The binder covered a largely polar surface of a gammaproteobacterial arsenate reductase, where loops and adjoining helices presented several basic side chains, a few acidic ones and exposed backbone groups. All structures and outcomes described here were computed, and none was confirmed by experiment.

Target sequence: MSVEVYGINNCDTVKKARRWLEQQQIEYRFHDFRKDGLEKSQLDEWCEQLGWQNVINRRSTSWRELDDETKQALNEAKAKQLMLNKPTLIKRPILNDGEQILNGFNEKAWEQVLR

Starting binder sequence: SELLFYMLMEFVYYIIFKVGKYLKNGAKEEEFYDPLSGLRLTKEQVKKLMEKRDNLDDALEFGNTESIVKYLSEGTGKSEEEILRIVRRYARNR

The 94-residue minibinder met this surface mainly through its second helix, with its first helix alongside. Each step applied a mutation to the best design so far.

Step 1 made D58->I in helix 2, where the aspartate lay against target R92 and hydrogen-bonded to its backbone. Predicted recognition of the target was far poorer than in the starting design. The variant could not be placed reliably, perhaps because a branched hydrocarbon offered neither a hydrogen-bond acceptor nor a charge to complement the arginine.

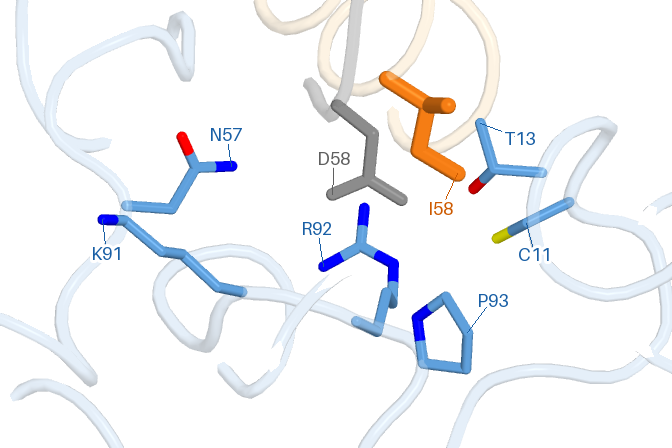
D58->I near target T13, K91 and R92, with the old side chain in gray, the new one in orange and target residues in blue. Each close-up shows one of several predicted models, with close polar atoms joined by dashes; the text follows the consensus of the predictions, so the two can differ.

Step 2, L60->Q, replaced a helix 2 leucine that rested on target R59 and bonded to it through the binder backbone. With this mutation, binding was expected to be much weaker, and no dependable complex emerged. A polar amide was probably a poor partner for the aliphatic stem of R59.

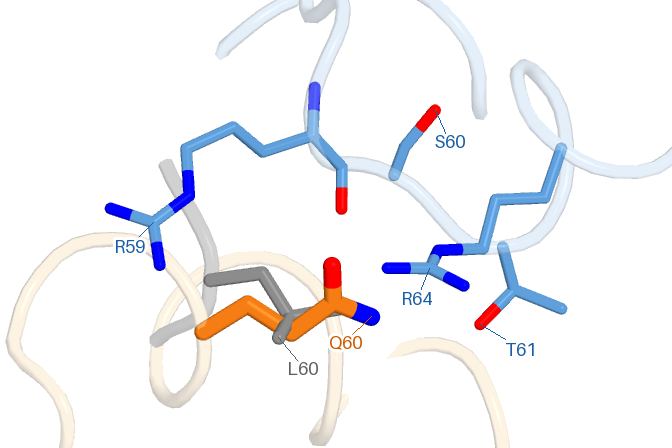
L60->Q beside target R59, S60, T61 and R64.

Step 3, E61->N, changed a helix 2 glutamate that touched target N57 and formed a salt bridge with target K91. Predicted binding moved sharply upward, and the mutation was carried forward. Asparagine kept both neighbors without the salt bridge, while binder R53 gained a hydrogen bond to the backbone of target T61 and binder D58 reached target T13. The shorter side chain may have let the helix settle more favorably.

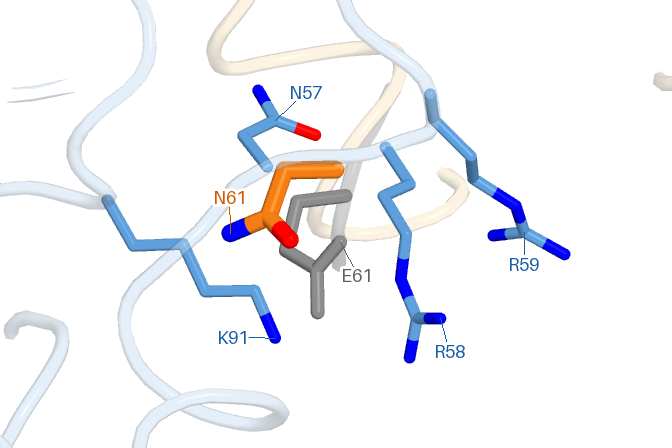
E61->N with target N57, R58, R59 and K91.

Step 4, N64->D, altered a binder loop residue with no persistent target contact. Modelled recognition improved over the best design so far, and the mutation was kept. The aspartate also stayed clear of the target, although binder Y13 now touched target R59. Added negative charge might have suited the basic surface, but direct contacts did not explain the gain.

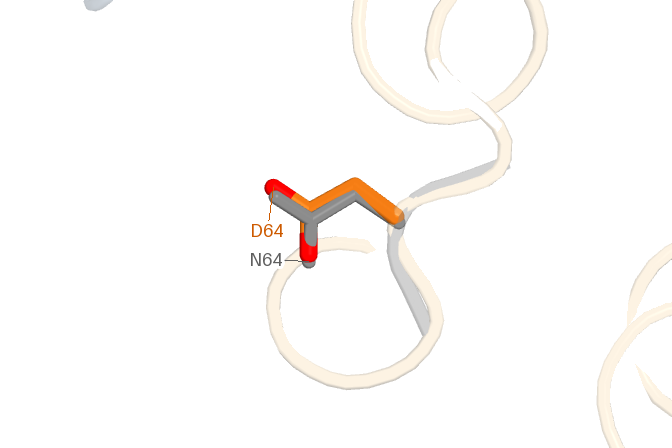
N64->D, with no target residue near enough to be drawn.

Step 5, N61->L, replaced the asparagine lying against target N57 and K91. Binding was predicted to be far poorer. Leucine kept those neighbors and added a backbone hydrogen bond to target R59, but other contacts shifted: binder D57 paired with target R92, binder Y13 left target R59, and binder I16 and R53 lost contacts with target T61. A larger, nonpolar residue apparently changed how the binder sat.

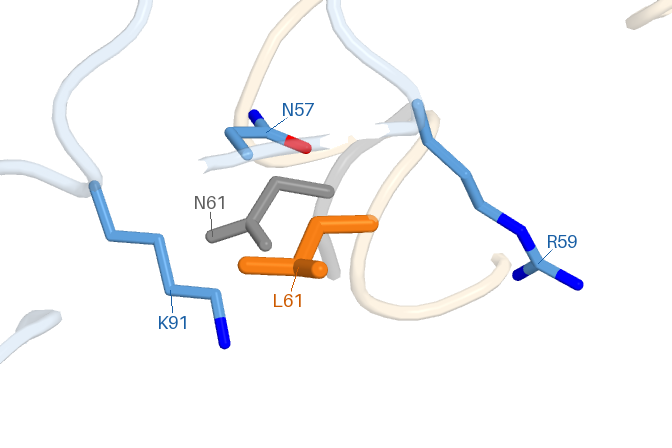
N61->L with target N57, R59 and K91.

Step 6, D57->G, removed a helix 2 side chain that nestled against target S60 and T61 and hydrogen-bonded to both the backbone and side chain of the latter. Computed binding fell steeply, leaving the binder's position uncertain. Glycine could not supply those side-chain bonds and may also have loosened the helix.

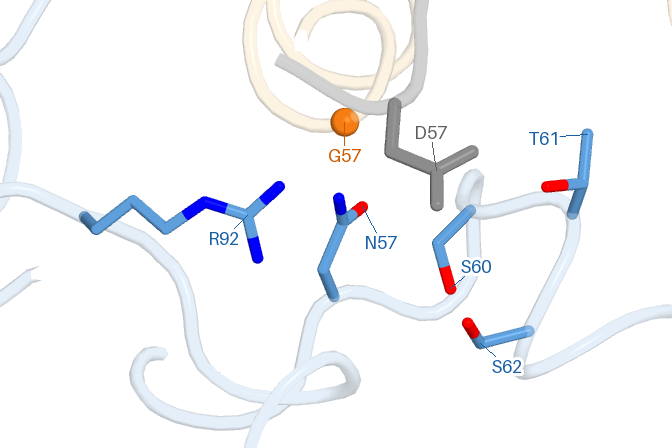
D57->G superimposed on the earlier design's pose, with target N57, S60, T61 and R92.

Step 7, N61->E, exchanged the asparagine beside target N57 and K91 for the original glutamate, now with binder D64 present. Predicted recognition was far poorer than in the best design so far. The salt bridge to target K91 returned, but binder R53 and D57 each lost a hydrogen bond to target T61, and D57 paired with target R92. Leucine had caused a similar shift, suggesting that a compact polar residue mattered more here than charge pairing.

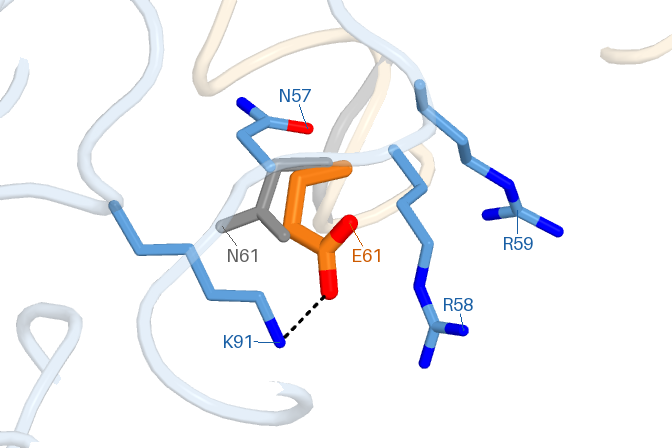
N61->E with target N57, R58, R59 and K91.

Step 8, L60->M, returned to the leucine resting on target R59. With methionine, binding was expected to be better, and the mutation was retained. It preserved the leucine's contacts and extended to target S60. Binder M9 and N61 also engaged target R59, and binder N55 bonded to the backbone of target N10, although binder R53 lost its bond to the backbone of target T61. A flexible, unbranched chain probably fitted this loop while keeping the nonpolar character that glutamine lacked.

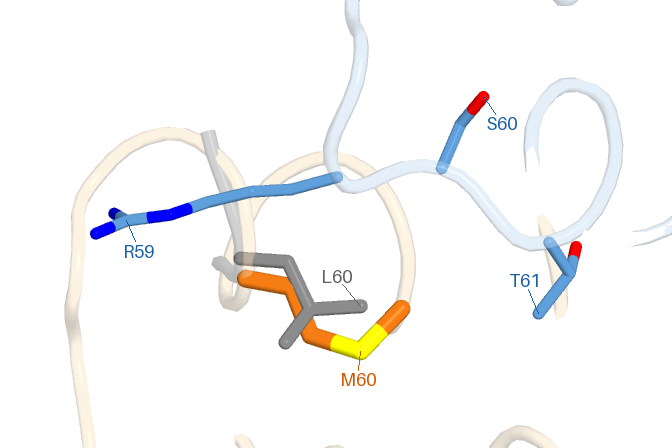
L60->M beside target R59, S60 and T61.

Step 9, R53->Y, replaced a helix 2 arginine that hydrogen-bonded to target T61 and formed a salt bridge with target E65. The predicted direction for binding was strongly downward, and no trustworthy arrangement was obtained. A rigid, neutral ring presumably could not reproduce the reach and charge of arginine.

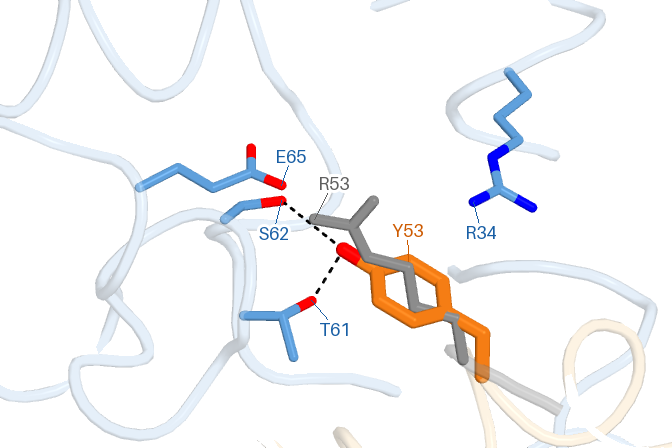
R53->Y with target R34, T61, S62 and E65.

Step 10, R53->E, reversed the charge of that same partner of target T61 and E65. Modelled recognition was much poorer. Glutamate still bonded to T61 but placed a negative charge near E65, and binder M60 and F62 lost touch with target S60 and T13, respectively. Together, the two substitutions suggested that this position needed its positive charge.

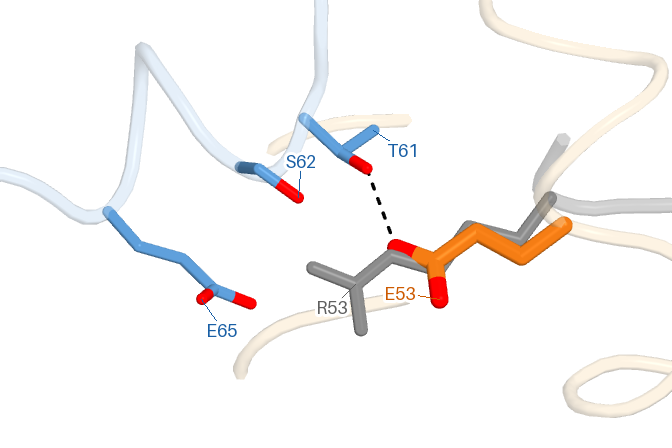
R53->E with target T61, S62 and E65.

Step 11, I16->H, changed a helix 1 isoleucine that leaned on target T61. Binding was expected to be far weaker. Histidine still touched T61, but binder M9 and Y13 lost their packing against target R59, and binder N55 lost its bond to target N10. The polar ring may have fitted the threonine less well and displaced helix 1.

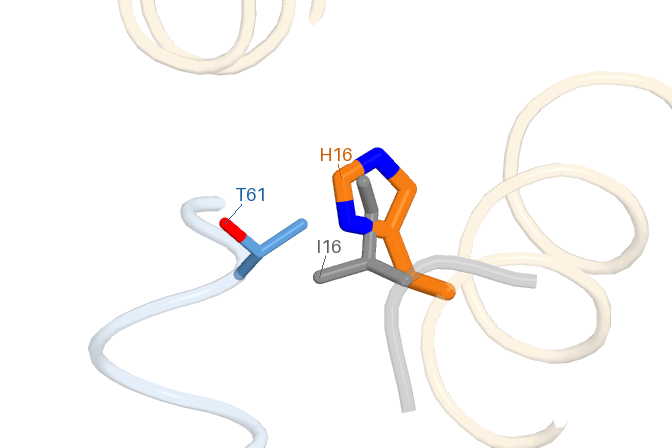
I16->H next to target T61.

Step 12, D58->K, replaced the aspartate that by then contacted target C11 and T13 and formed a salt bridge with target R92. Computed binding dropped sharply, with no reliable placement of the binder. Lysine would have set a positive charge against the arginine. Since neutral isoleucine had also fared badly, the small acidic side chain itself seemed important.

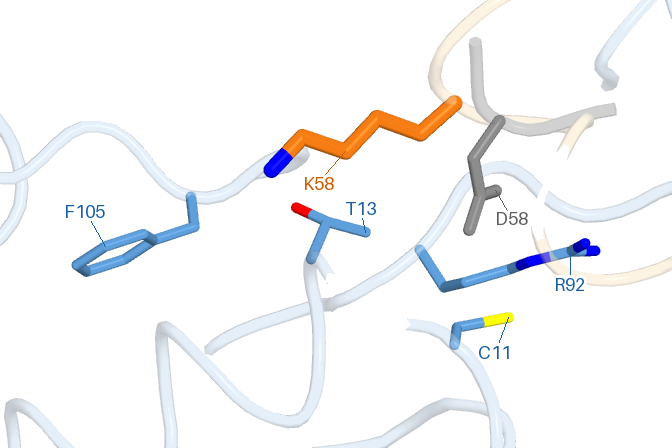
D58->K superimposed on the earlier design's pose, with target C11, T13, R92 and F105.

Step 13, F62->E, exchanged a helix 2 phenylalanine that lay over target T13 and G104. Predicted recognition was about equal to that of the best design so far, which stayed unchanged. Glutamate gave up those contacts and only grazed target R59. Either the ring contributed little, or negative charge near a basic surface offset its loss.

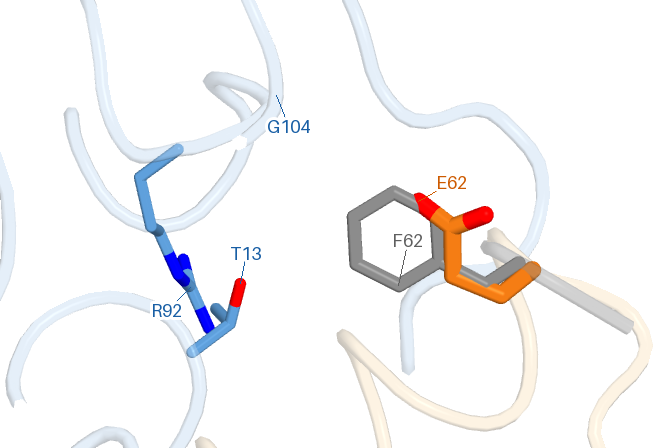
F62->E with target T13, R92 and G104.

Step 14, M60->Y, replaced the methionine spanning target R59 and S60. With tyrosine, binding was predicted to be much poorer, and the complex was ill defined. The ring was probably too bulky and rigid for a site that had accommodated leucine and methionine.

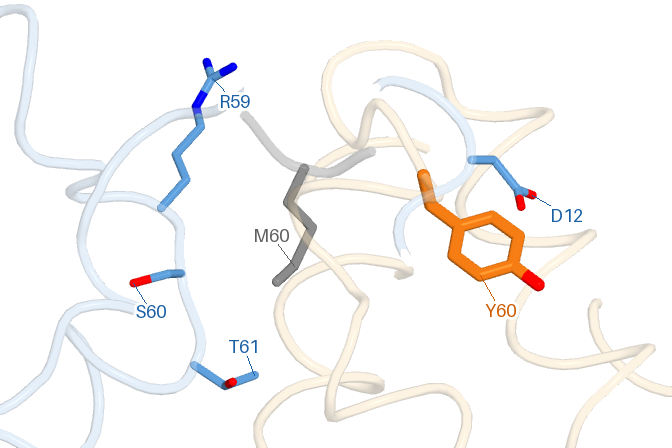
M60->Y superimposed on the earlier design's pose, with target D12, R59, S60 and T61.

Step 15, Y13->D, altered a helix 1 tyrosine that hydrogen-bonded to the backbone of target R59 and lay across target R59, T61 and R64. Modelled binding declined steeply. Aspartate reached only R64, forming a salt bridge there while binder E10 lost its own. Trading one ion pair for another apparently did not compensate for the tyrosine's broad contact and hydrogen bond.

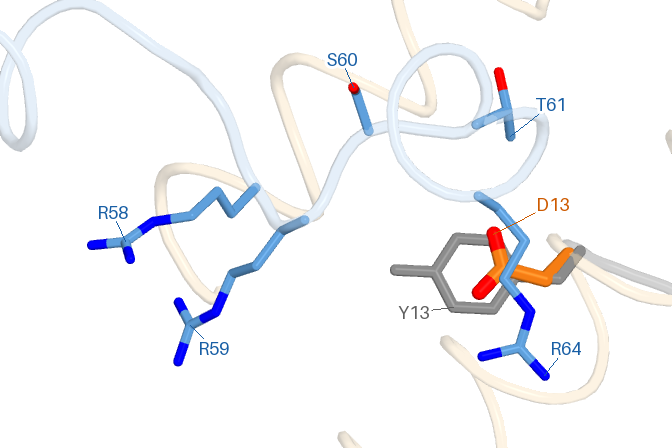
Y13->D with target R59, S60, T61 and R64.

Step 16, E10->G, removed the helix 1 glutamate paired with target R64. Predicted recognition was far poorer. Glycine made no lasting target contact, and the contacts of binder N55 with target N10 and binder M60 with target S60 disappeared. Both the missing salt bridge and a less stable helix could have contributed.

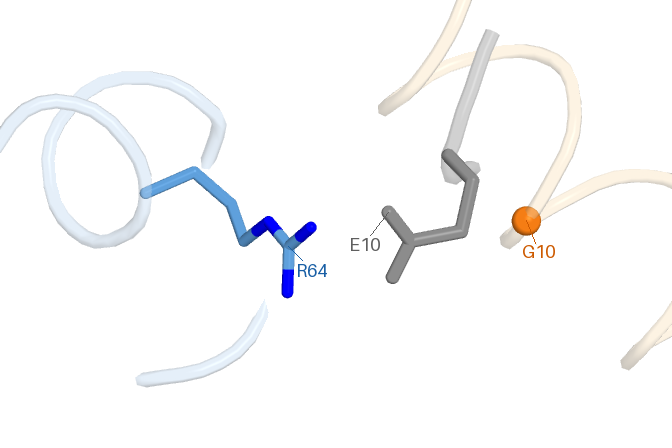
E10->G next to target R64.

Step 17, Y71->K, changed a helix 3 tyrosine that touched and hydrogen-bonded to target D12. Binding was expected to be comparable, and the mutation was not adopted. Lysine formed a salt bridge with D12, while binder M60 left target S60 and binder N61 lost its backbone bond to target R59. The new ion pair may have roughly balanced these losses.

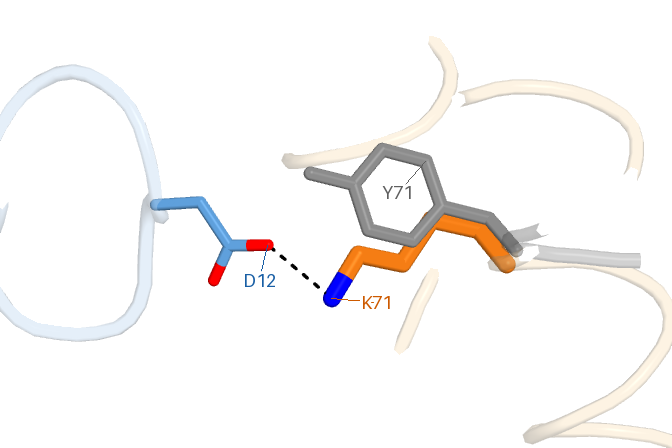
Y71->K next to target D12.

The best design overall carried E61->N + N64->D + L60->M. It ranked far above the starting design in predicted binding, and its interface was modelled with confidence.

Final binder sequence: SELLFYMLMEFVYYIIFKVGKYLKNGAKEEEFYDPLSGLRLTKEQVKKLMEKRDNLDDAMNFGDTESIVKYLSEGTGKSEEEILRIVRRYARNR

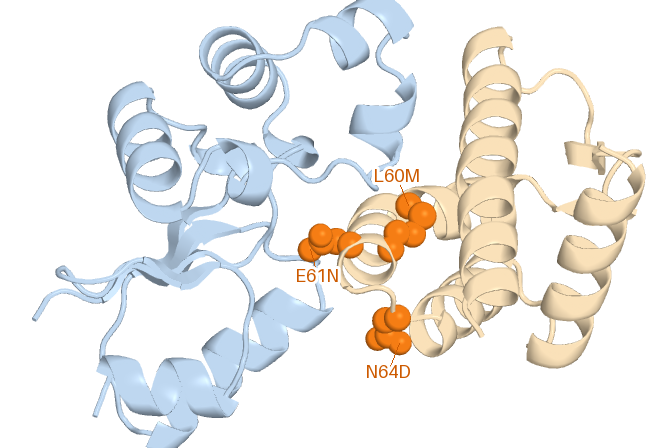
The whole final complex, with the target in pale blue, the binder in pale orange and side chains differing from the start as orange spheres.

The predictions favored a binder whose second helix matched the target's local charges and hydrogen-bonding groups: arginine at 53 facing target E65, aspartate at 57 bonding to target T61, and aspartate at 58 against target R92. Binder position 60 did best with flexible, nonpolar methionine on target R59 and S60, and position 61 with compact, neutral asparagine, even though glutamate could pair with target K91. On helix 1, the preferred residues were glutamate at 10 for target R64, tyrosine at 13 across target R59, T61 and R64, and isoleucine at 16 on target T61. Aspartate at binder loop position 64 helped without steady contact, whereas positions 62 and 71 each tolerated the charged replacement tried. The predictions disfavored like charges facing target E65 or R92, neutral replacements at binder 53 or 58, a polar amide or aromatic ring at 60, larger side chains at 61, a polar ring at 16, and shortened side chains at 10, 13 or 57.